Scientist: The target is a YceI family protein from Bacteroidia: MKRAINLLLLITLPLFSAIHAENVTVDQKQSKIEVTGTSTLHDWELSTSAINGTSSIAKNGNGQIEISNTKITIKSTDLKSGNSGLDKKAYEALMTDKHANITFVQTAMVEVAEKNGEFTAKVSGNLVIAGKSKPATITIKGQALQNSYKISGNVPLKMTEFGIEPPKAMMGTIKSGDDIVVKFDTYLK

The starting minibinder is: DTEKIVRKIRDYLRRIERADRERNAEASDDDFDDLEVVVEWLKNSKDEEKQKLKARAERILRRR

Backbone model:
């Protein structure tokens, strides 16, 4: 082991890193995820506020926003359209009996500049939908508030990239398009 | 094509209505799910024919 001088430097560096880390949780009352897509009849939307999310978001000593350890979990049957027929079609496509959750788990820390409380980040992680895991990079817009972070963004996806067959109704008369957009507007505190 | 879709909805409703009247088969859970989608699609239409199709679908749904 190195003697006293090296130990003092190591102790100060880890303590500053720990002090700058801030564990935050999604405030479900103020947060929403919306999934939108198309069909031969009309555009459709599924949404939920039941978002189980945690992250480490902190401003470091250089004034940069650090984002790490993000884990988002949504129970797929918490997604609702307001129409039970649409919901059942979605749950069949998502195979919710076999795969109850949609998850995103961040895989790399990101550090970004902040201007006037605002920042933009590209967060890389593994996205699991209908039991299929794929790497994804999600662009977020963030705002540092007094006691929280407001995080928003849009994620364009294709159902077929996750092995999901776009739903059909009335023997194929009504077909969902493959392209969907996941929009999130979340508060973490 | 909207007119083509309307004809397919009409044929679909007629098939369910006939099966129910003849007491040979009940509408499936998939049929009821599809009917709910049809009602949603037609809910804001001002077209008289489309509103009549919506009313027929709603009648089938009420029998569940």
């Amino acid at each position: 082991m190195k003697r006293a001088i090296n130990l003092l430097l190591l102790i100060t560096l880890p303590l500053f890193s720990a002090i700058h880390a801030e564990n935050v949780t999604v405030d479900q009352k103020q947060s929403k995820i919306e999934v939108t897509g198309t069909s031969t009849l009309h555009d459709w939307e599924l949404s939920t506020s039941a978002i189980n999310g945690t992250s480490s978001i902190a401003k470091n000593g250089n004034g940069q926003i650090e984002i790490s350890n993000t884990k988002i979990t949504i129970k797929s049957t918490d997604l609702k359209s307001g129409n039970s027929g649409l919901d059942k079609k979605a749950y069949e496509a998502l195979m919710t009996d076999k795969h109850a959750n949609i998850t995103f788990v961040q895989t790399a820390m990101v550090e970004v500049a902040e201007k006037n409380g605002e920042f933009t980040a590209k967060v890389s992680g593994n996205l699991v939908i209908a039991g299929k895991s794929k790497p994804a990079t999600i662009t977020i817009k963030g705002q540092a508030l007094q006691n929280s972070y407001k995080i928003s963004g849009n994620v364009p996806l294709k159902m077929t990239e996750f092995g999901i067959e776009p739903p059909k109704a009335m023997m194929g008369t009504i077909k969902s398009g493959d392209d969907i957009v996941v929009k999130f507007d979340t508060y973490l505190k | 094509d909207t007119e083509k879709i309307v004809r397919k909805i009409r044929d679909y409703l007629r098939r369910i209505e006939r099966a129910d009247r003849e007491r040979n088969a009940e509408a499936s859970d998939d049929d009821f799910d599809d009917l709910e989608v049809v009602v949603e699609w037609l809910k804001n239409s001002k077209d008289e024919e489309k509103q009549k199709l919506k009313a027929r679908a709603e009648r089938i749904l009420r029998r569940r």

Colleague: Every structure and outcome here is a computed prediction, not a laboratory measurement.

Scientist: Would K52R be expected to raise or lower binding?

Colleague: Neither; predicted binding is about the same, so the parent stays. This position in binder helix 3 makes no steady target contact as lysine or arginine.

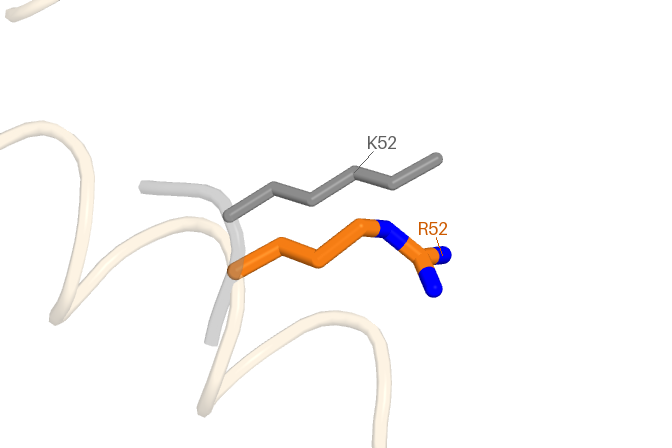
K52R, with no target residue near enough to draw; close-ups show old side chains gray, new ones orange and target residues blue. In every panel, a dashed line is a polar contact in that particular model; the discussion ignores those that don't recur across predictions.

Scientist: Would K8E strengthen the grip?

Colleague: No, modelled binding stays roughly level, and the edit is set aside. In helix 1, glutamate rests against target T173 as lysine does, adding a hydrogen bond without evident benefit.

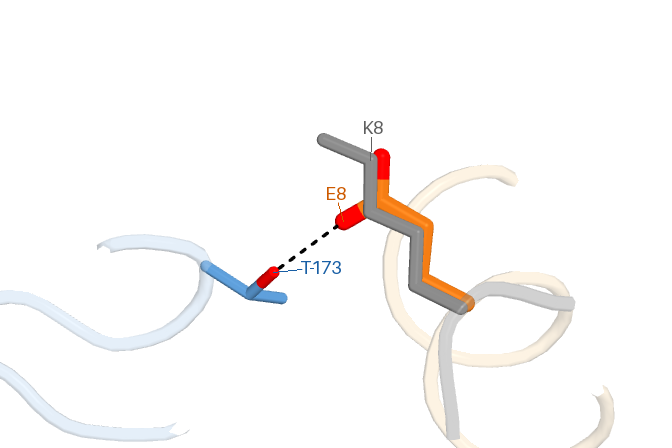
K8E with target T173.

Scientist: Does V38M improve affinity?

Colleague: No, predicted affinity is steady, so valine stays. The longer methionine in helix 2 packs against target M170, which valine only grazes, but that seems to add little.

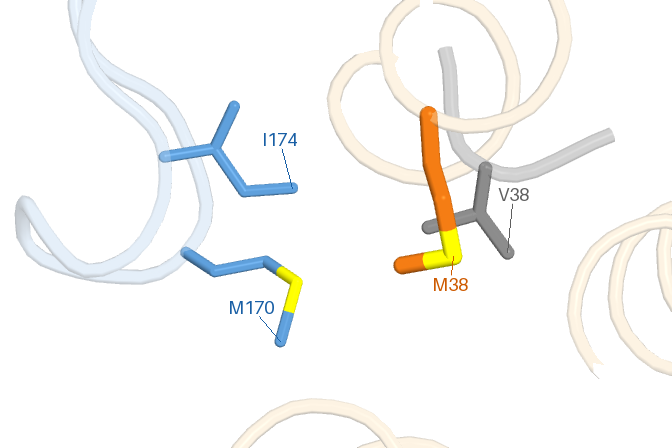
V38M with target M170 and I174.

Scientist: Does Y12F/D34K/E36L disrupt association?

Colleague: Yes, predicted association weakens, and the binder has no reliable placement. In the parent, Y12 and D34 touch target M170, D34 forms a salt bridge with target K89, and E36 hydrogen-bonds to target S84. Lysine at 34 might repel K89, but no edit is isolated.

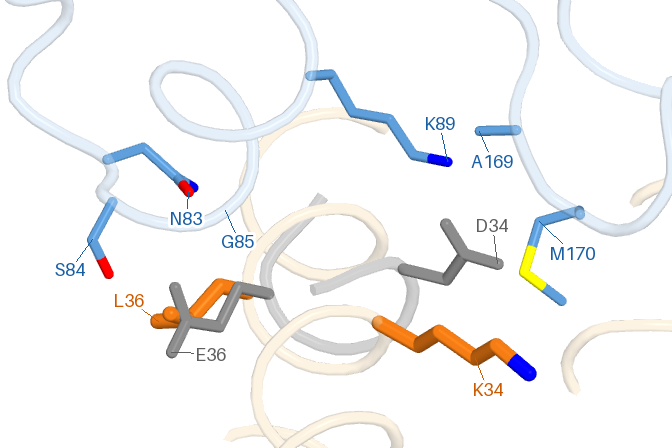
D34K/E36L with target S84, K89 and M170.

Scientist: Tell me if D33Q/D34E/V37D compromises binding.

Colleague: Yes, computed binding suffers, and the pose is uncertain. The parent's D33 and D34 pair with target K88 and K89, while its V37 sits against target G85 and L86. Burying a charge at 37 could be costly, as could disturbing those pairs.

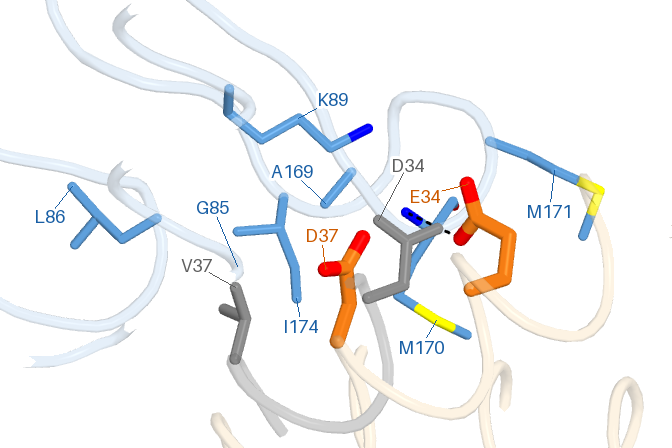
D34E/V37D with target G85, L86 and K89.

Scientist: Would I9V/D33N/E36R/W41D be a step backward?

Colleague: Yes, predicted binding worsens, with no dependable pose. Binder I9 normally meets target M170, and binder W41 covers target L41 and H42. Shrinking both may sacrifice nonpolar contact, though the charge changes could also matter.

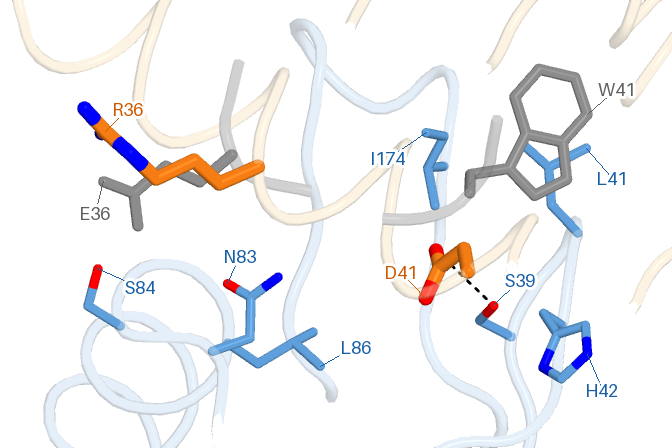
E36R/W41D with target L41, H42, N83 and S84.

Scientist: Would E40W raise or lower binding?

Colleague: Raise it, the prediction says, making this the new parent. Glutamate in helix 2 packs only against target N83, whereas tryptophan also reaches H42, D43, W44 and L86. Its broad ring probably fills space glutamate leaves open, outweighing binder D33's lost contact with target G85.

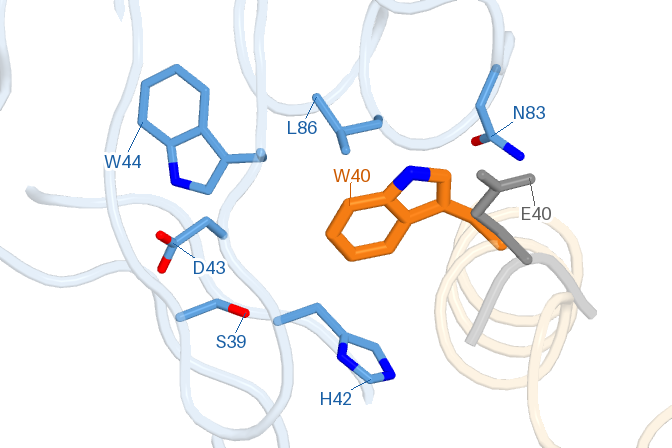
E40W with target H42, D43, W44, N83 and L86.

Scientist: Would W40Q tighten the grip?

Colleague: No, the modelled grip weakens, so tryptophan stays. Glutamine merely brushes target H42 and N83. Binder D33 regains target G85, but binder I5 loses target T40. This supports the idea that the site favors a large ring over a flexible polar chain.

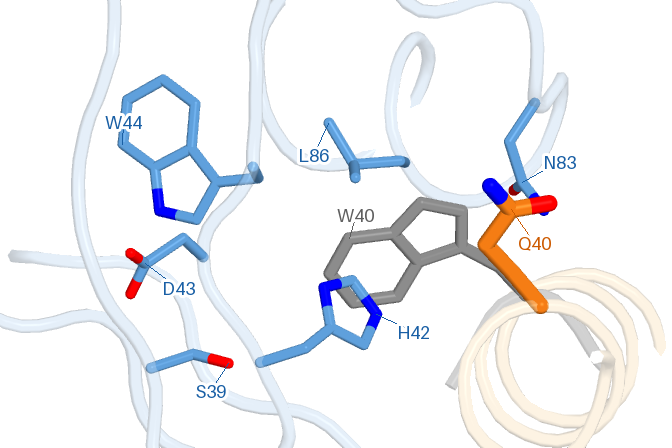
W40Q with target H42, W44 and N83.

Scientist: Is affinity improved by I9L/Y12F/V37Y?

Colleague: No, predicted affinity drops sharply, leaving no trustworthy pose. Tyrosine may be too bulky for valine's place against target G85 and L86, but this round also alters two binder residues touching target M170.

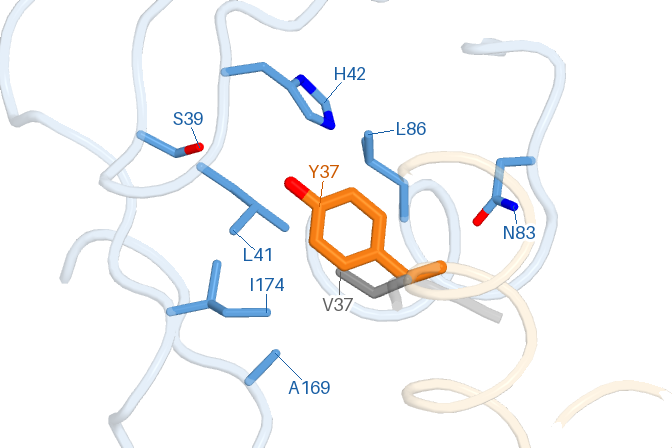
V37Y with target L86, A169 and I174.

Scientist: Does K8L/D30G/E36K disrupt association?

Colleague: Yes, computed association weakens. Binder L8 still touches target T173, G30 removes a negative charge near target E92, and K36 adds contacts with target S84 and G85, while binder W40 loses target D43. These contacts don't clearly explain the decline; glycine might destabilize helix 2.

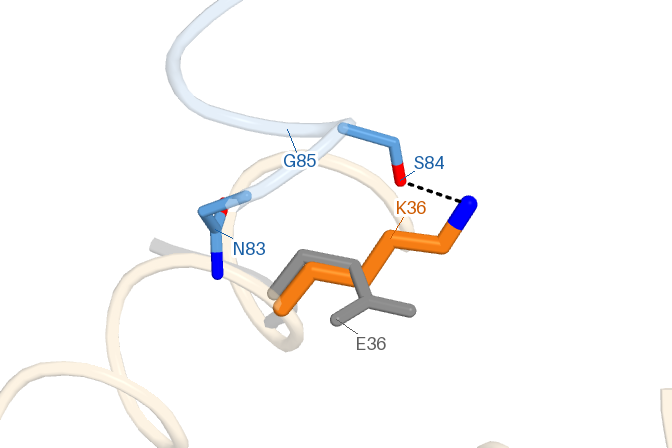
E36K with target N83, S84 and G85.

Scientist: Tell me if E36T compromises binding.

Colleague: Yes, binding is predicted to fall. Threonine keeps the backbone hydrogen bond to target N83 and adds a bond to target G85's backbone, so the contacts offer no explanation. Its branched side chain may suit the helix less well.

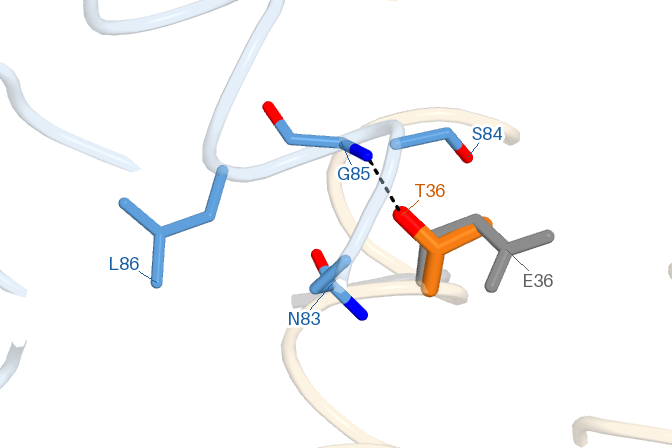
E36T with target N83 and G85.

Scientist: Would K8N/Y12V/D33N/E36F be a step backward?

Colleague: Yes, a large one for predicted binding, and the binder cannot be placed with confidence. The edits change side chains facing target T173 and M170 and remove the charge paired with target K88. Several losses may add up.

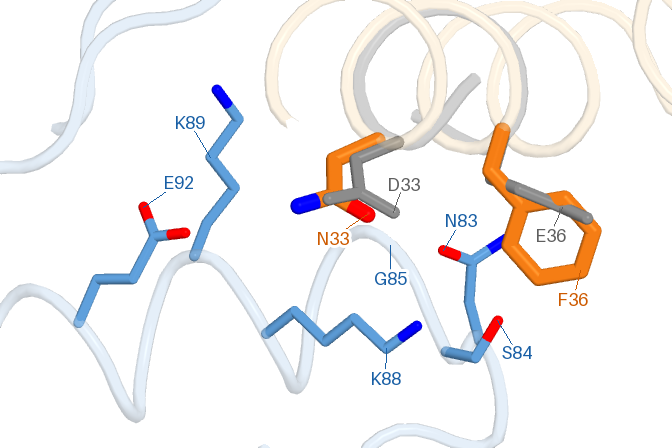
D33N/E36F with target N83, K88 and E92.

Scientist: Should K4A raise or lower binding?

Colleague: Neither; expected binding hardly moves, and the parent stays. Neither side chain at this helix 1 position steadily touches the target.

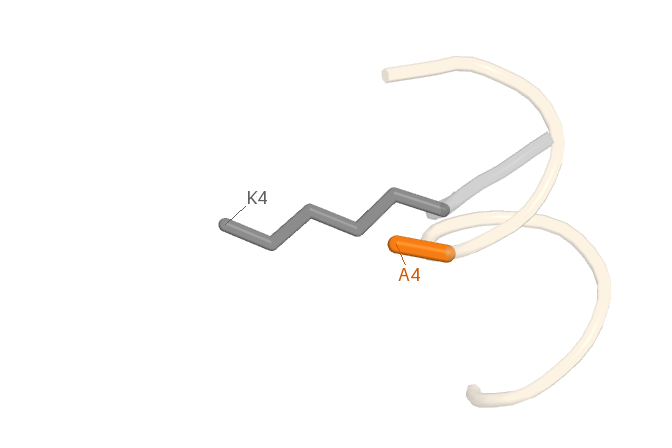
K4A, with no target residue near enough to draw.

Scientist: Would K8E/D33A/V37I strengthen the grip?

Colleague: Yes, modelled binding strengthens, and all three edits carry forward. Binder E8 hydrogen-bonds to target T173, and isoleucine's extra carbon reaches target K89. Binder A33 still touches target K88, whose salt bridge passes to binder D30, although binder W40 loses target D43. Alanine also removes a negative charge near target E92. Since K8E alone changes little on the earlier parent, fuller packing or reduced repulsion may be responsible.

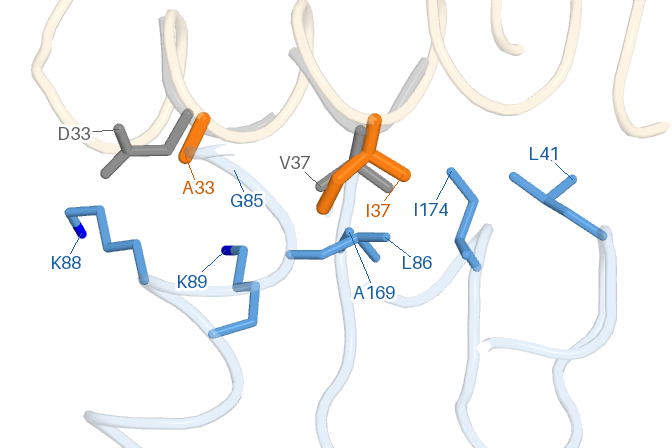
D33A/V37I with target G85, L86, K88 and K89.

Scientist: Does W41L improve affinity?

Colleague: Yes, predicted affinity improves, and leucine joins the parent. It keeps contact with target L41 and trades target H42 for I174, while binder I37 gains target A169. The smaller nonpolar side chain may let helix 2 settle more snugly.

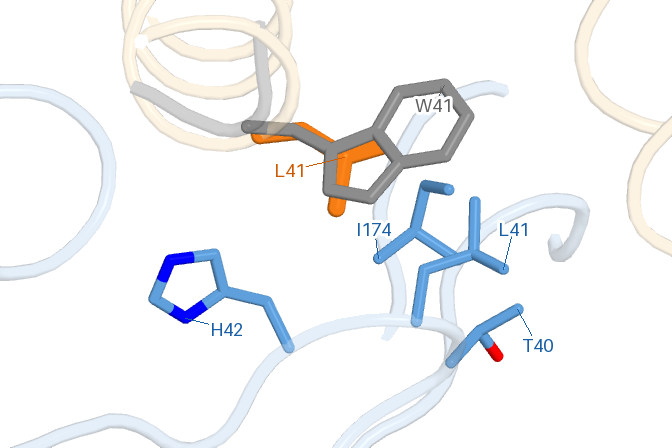
W41L with target L41, H42 and I174.

Scientist: Does E8V/E36L/I37Y/W40V disrupt association?

Colleague: Yes, severely in the prediction, with no credible pose. Valine cannot reproduce binder W40's broad packing or binder E8's hydrogen bond, and tyrosine at 37 may crowd target L86. Their shares of the damage are unknown.

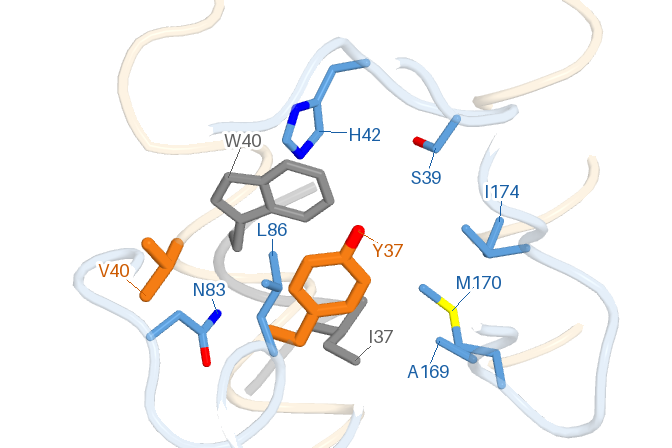
I37Y/W40V with target H42, N83, L86 and A169.

Scientist: Tell me if R14E/E22S/R23G/L42F compromises binding.

Colleague: It doesn't; computed binding strengthens, and this becomes the parent. Binder positions 14 and 22 in helix 1 and 23 in the loop have no steady target contact before or after, and F42 only skims target L41. Binder A33 gains target G85, and binder I37 trades target A169 for M170. Meanwhile, binder I5 loses target T173, and binder L41 loses target L41. The helices may shift subtly, but the contacts reveal no clear cause.

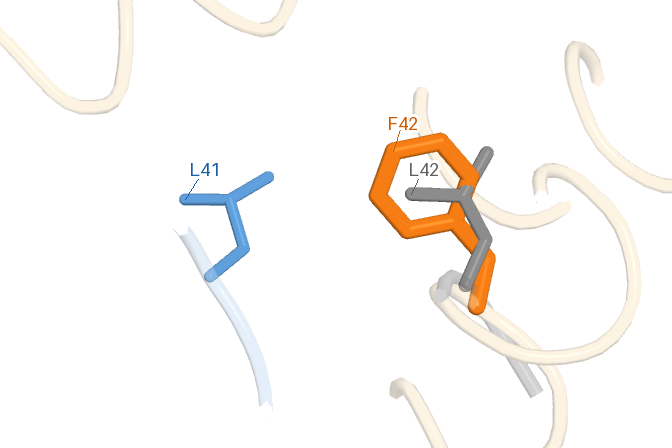
L42F with target L41.

Scientist: Would T2R be a step backward?

Colleague: No, more like standing still for predicted binding, so threonine stays. Arginine near the start of helix 1 lies against target L41, which threonine scarcely reaches, without an apparent gain.

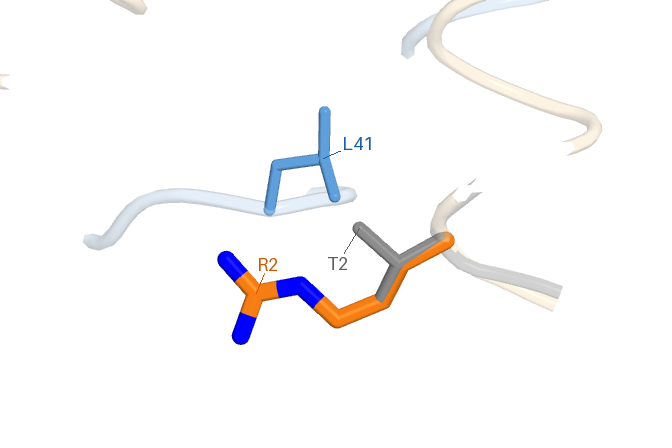
T2R with target L41.

Scientist: Which design comes out best?

Colleague: The one carrying K8E/R14E/E22S/R23G/D33A/V37I/E40W/W41L/L42F. It has a confidently modelled interface and is predicted to bind far better than the start.

Its sequence is: DTEKIVREIRDYLERIERADRSGNAEASDDDFADLEIVVWLFKNSKDEEKQKLKARAERILRRR

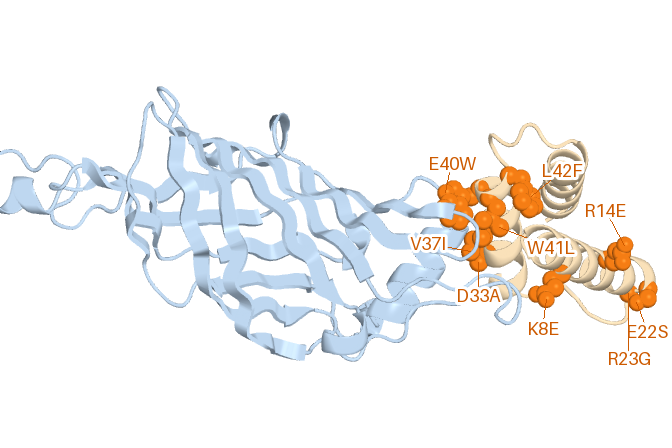
The final complex, with the target pale blue, the binder pale orange and side chains differing from the start as orange spheres.

Scientist: What does this target want from a binder?

Colleague: The predictions favor a nonpolar face on binder helix 2. Single edits support tryptophan at 40, spanning target H42, D43, W44, N83 and L86, and leucine at 41, beside target H42 and I174. Isoleucine at 37, against target G85 and L86, and alanine at 33 are supported only in combination.

Around that face, the favored design pairs acidic D30 and D34 with target K88 and K89. Its I9, Y12 and V38 surround target M170, its I5 meets target T40 and L41, and its E8 hydrogen-bonds to target T173.

The predictions argue against glutamine or glutamate at binder position 40 and threonine in place of E36. Less certainly, because the edits come in groups, they disfavor aspartate or tyrosine at 37 and lysine at 34. Extra contact alone, as at 2 or 38, need not improve predicted binding.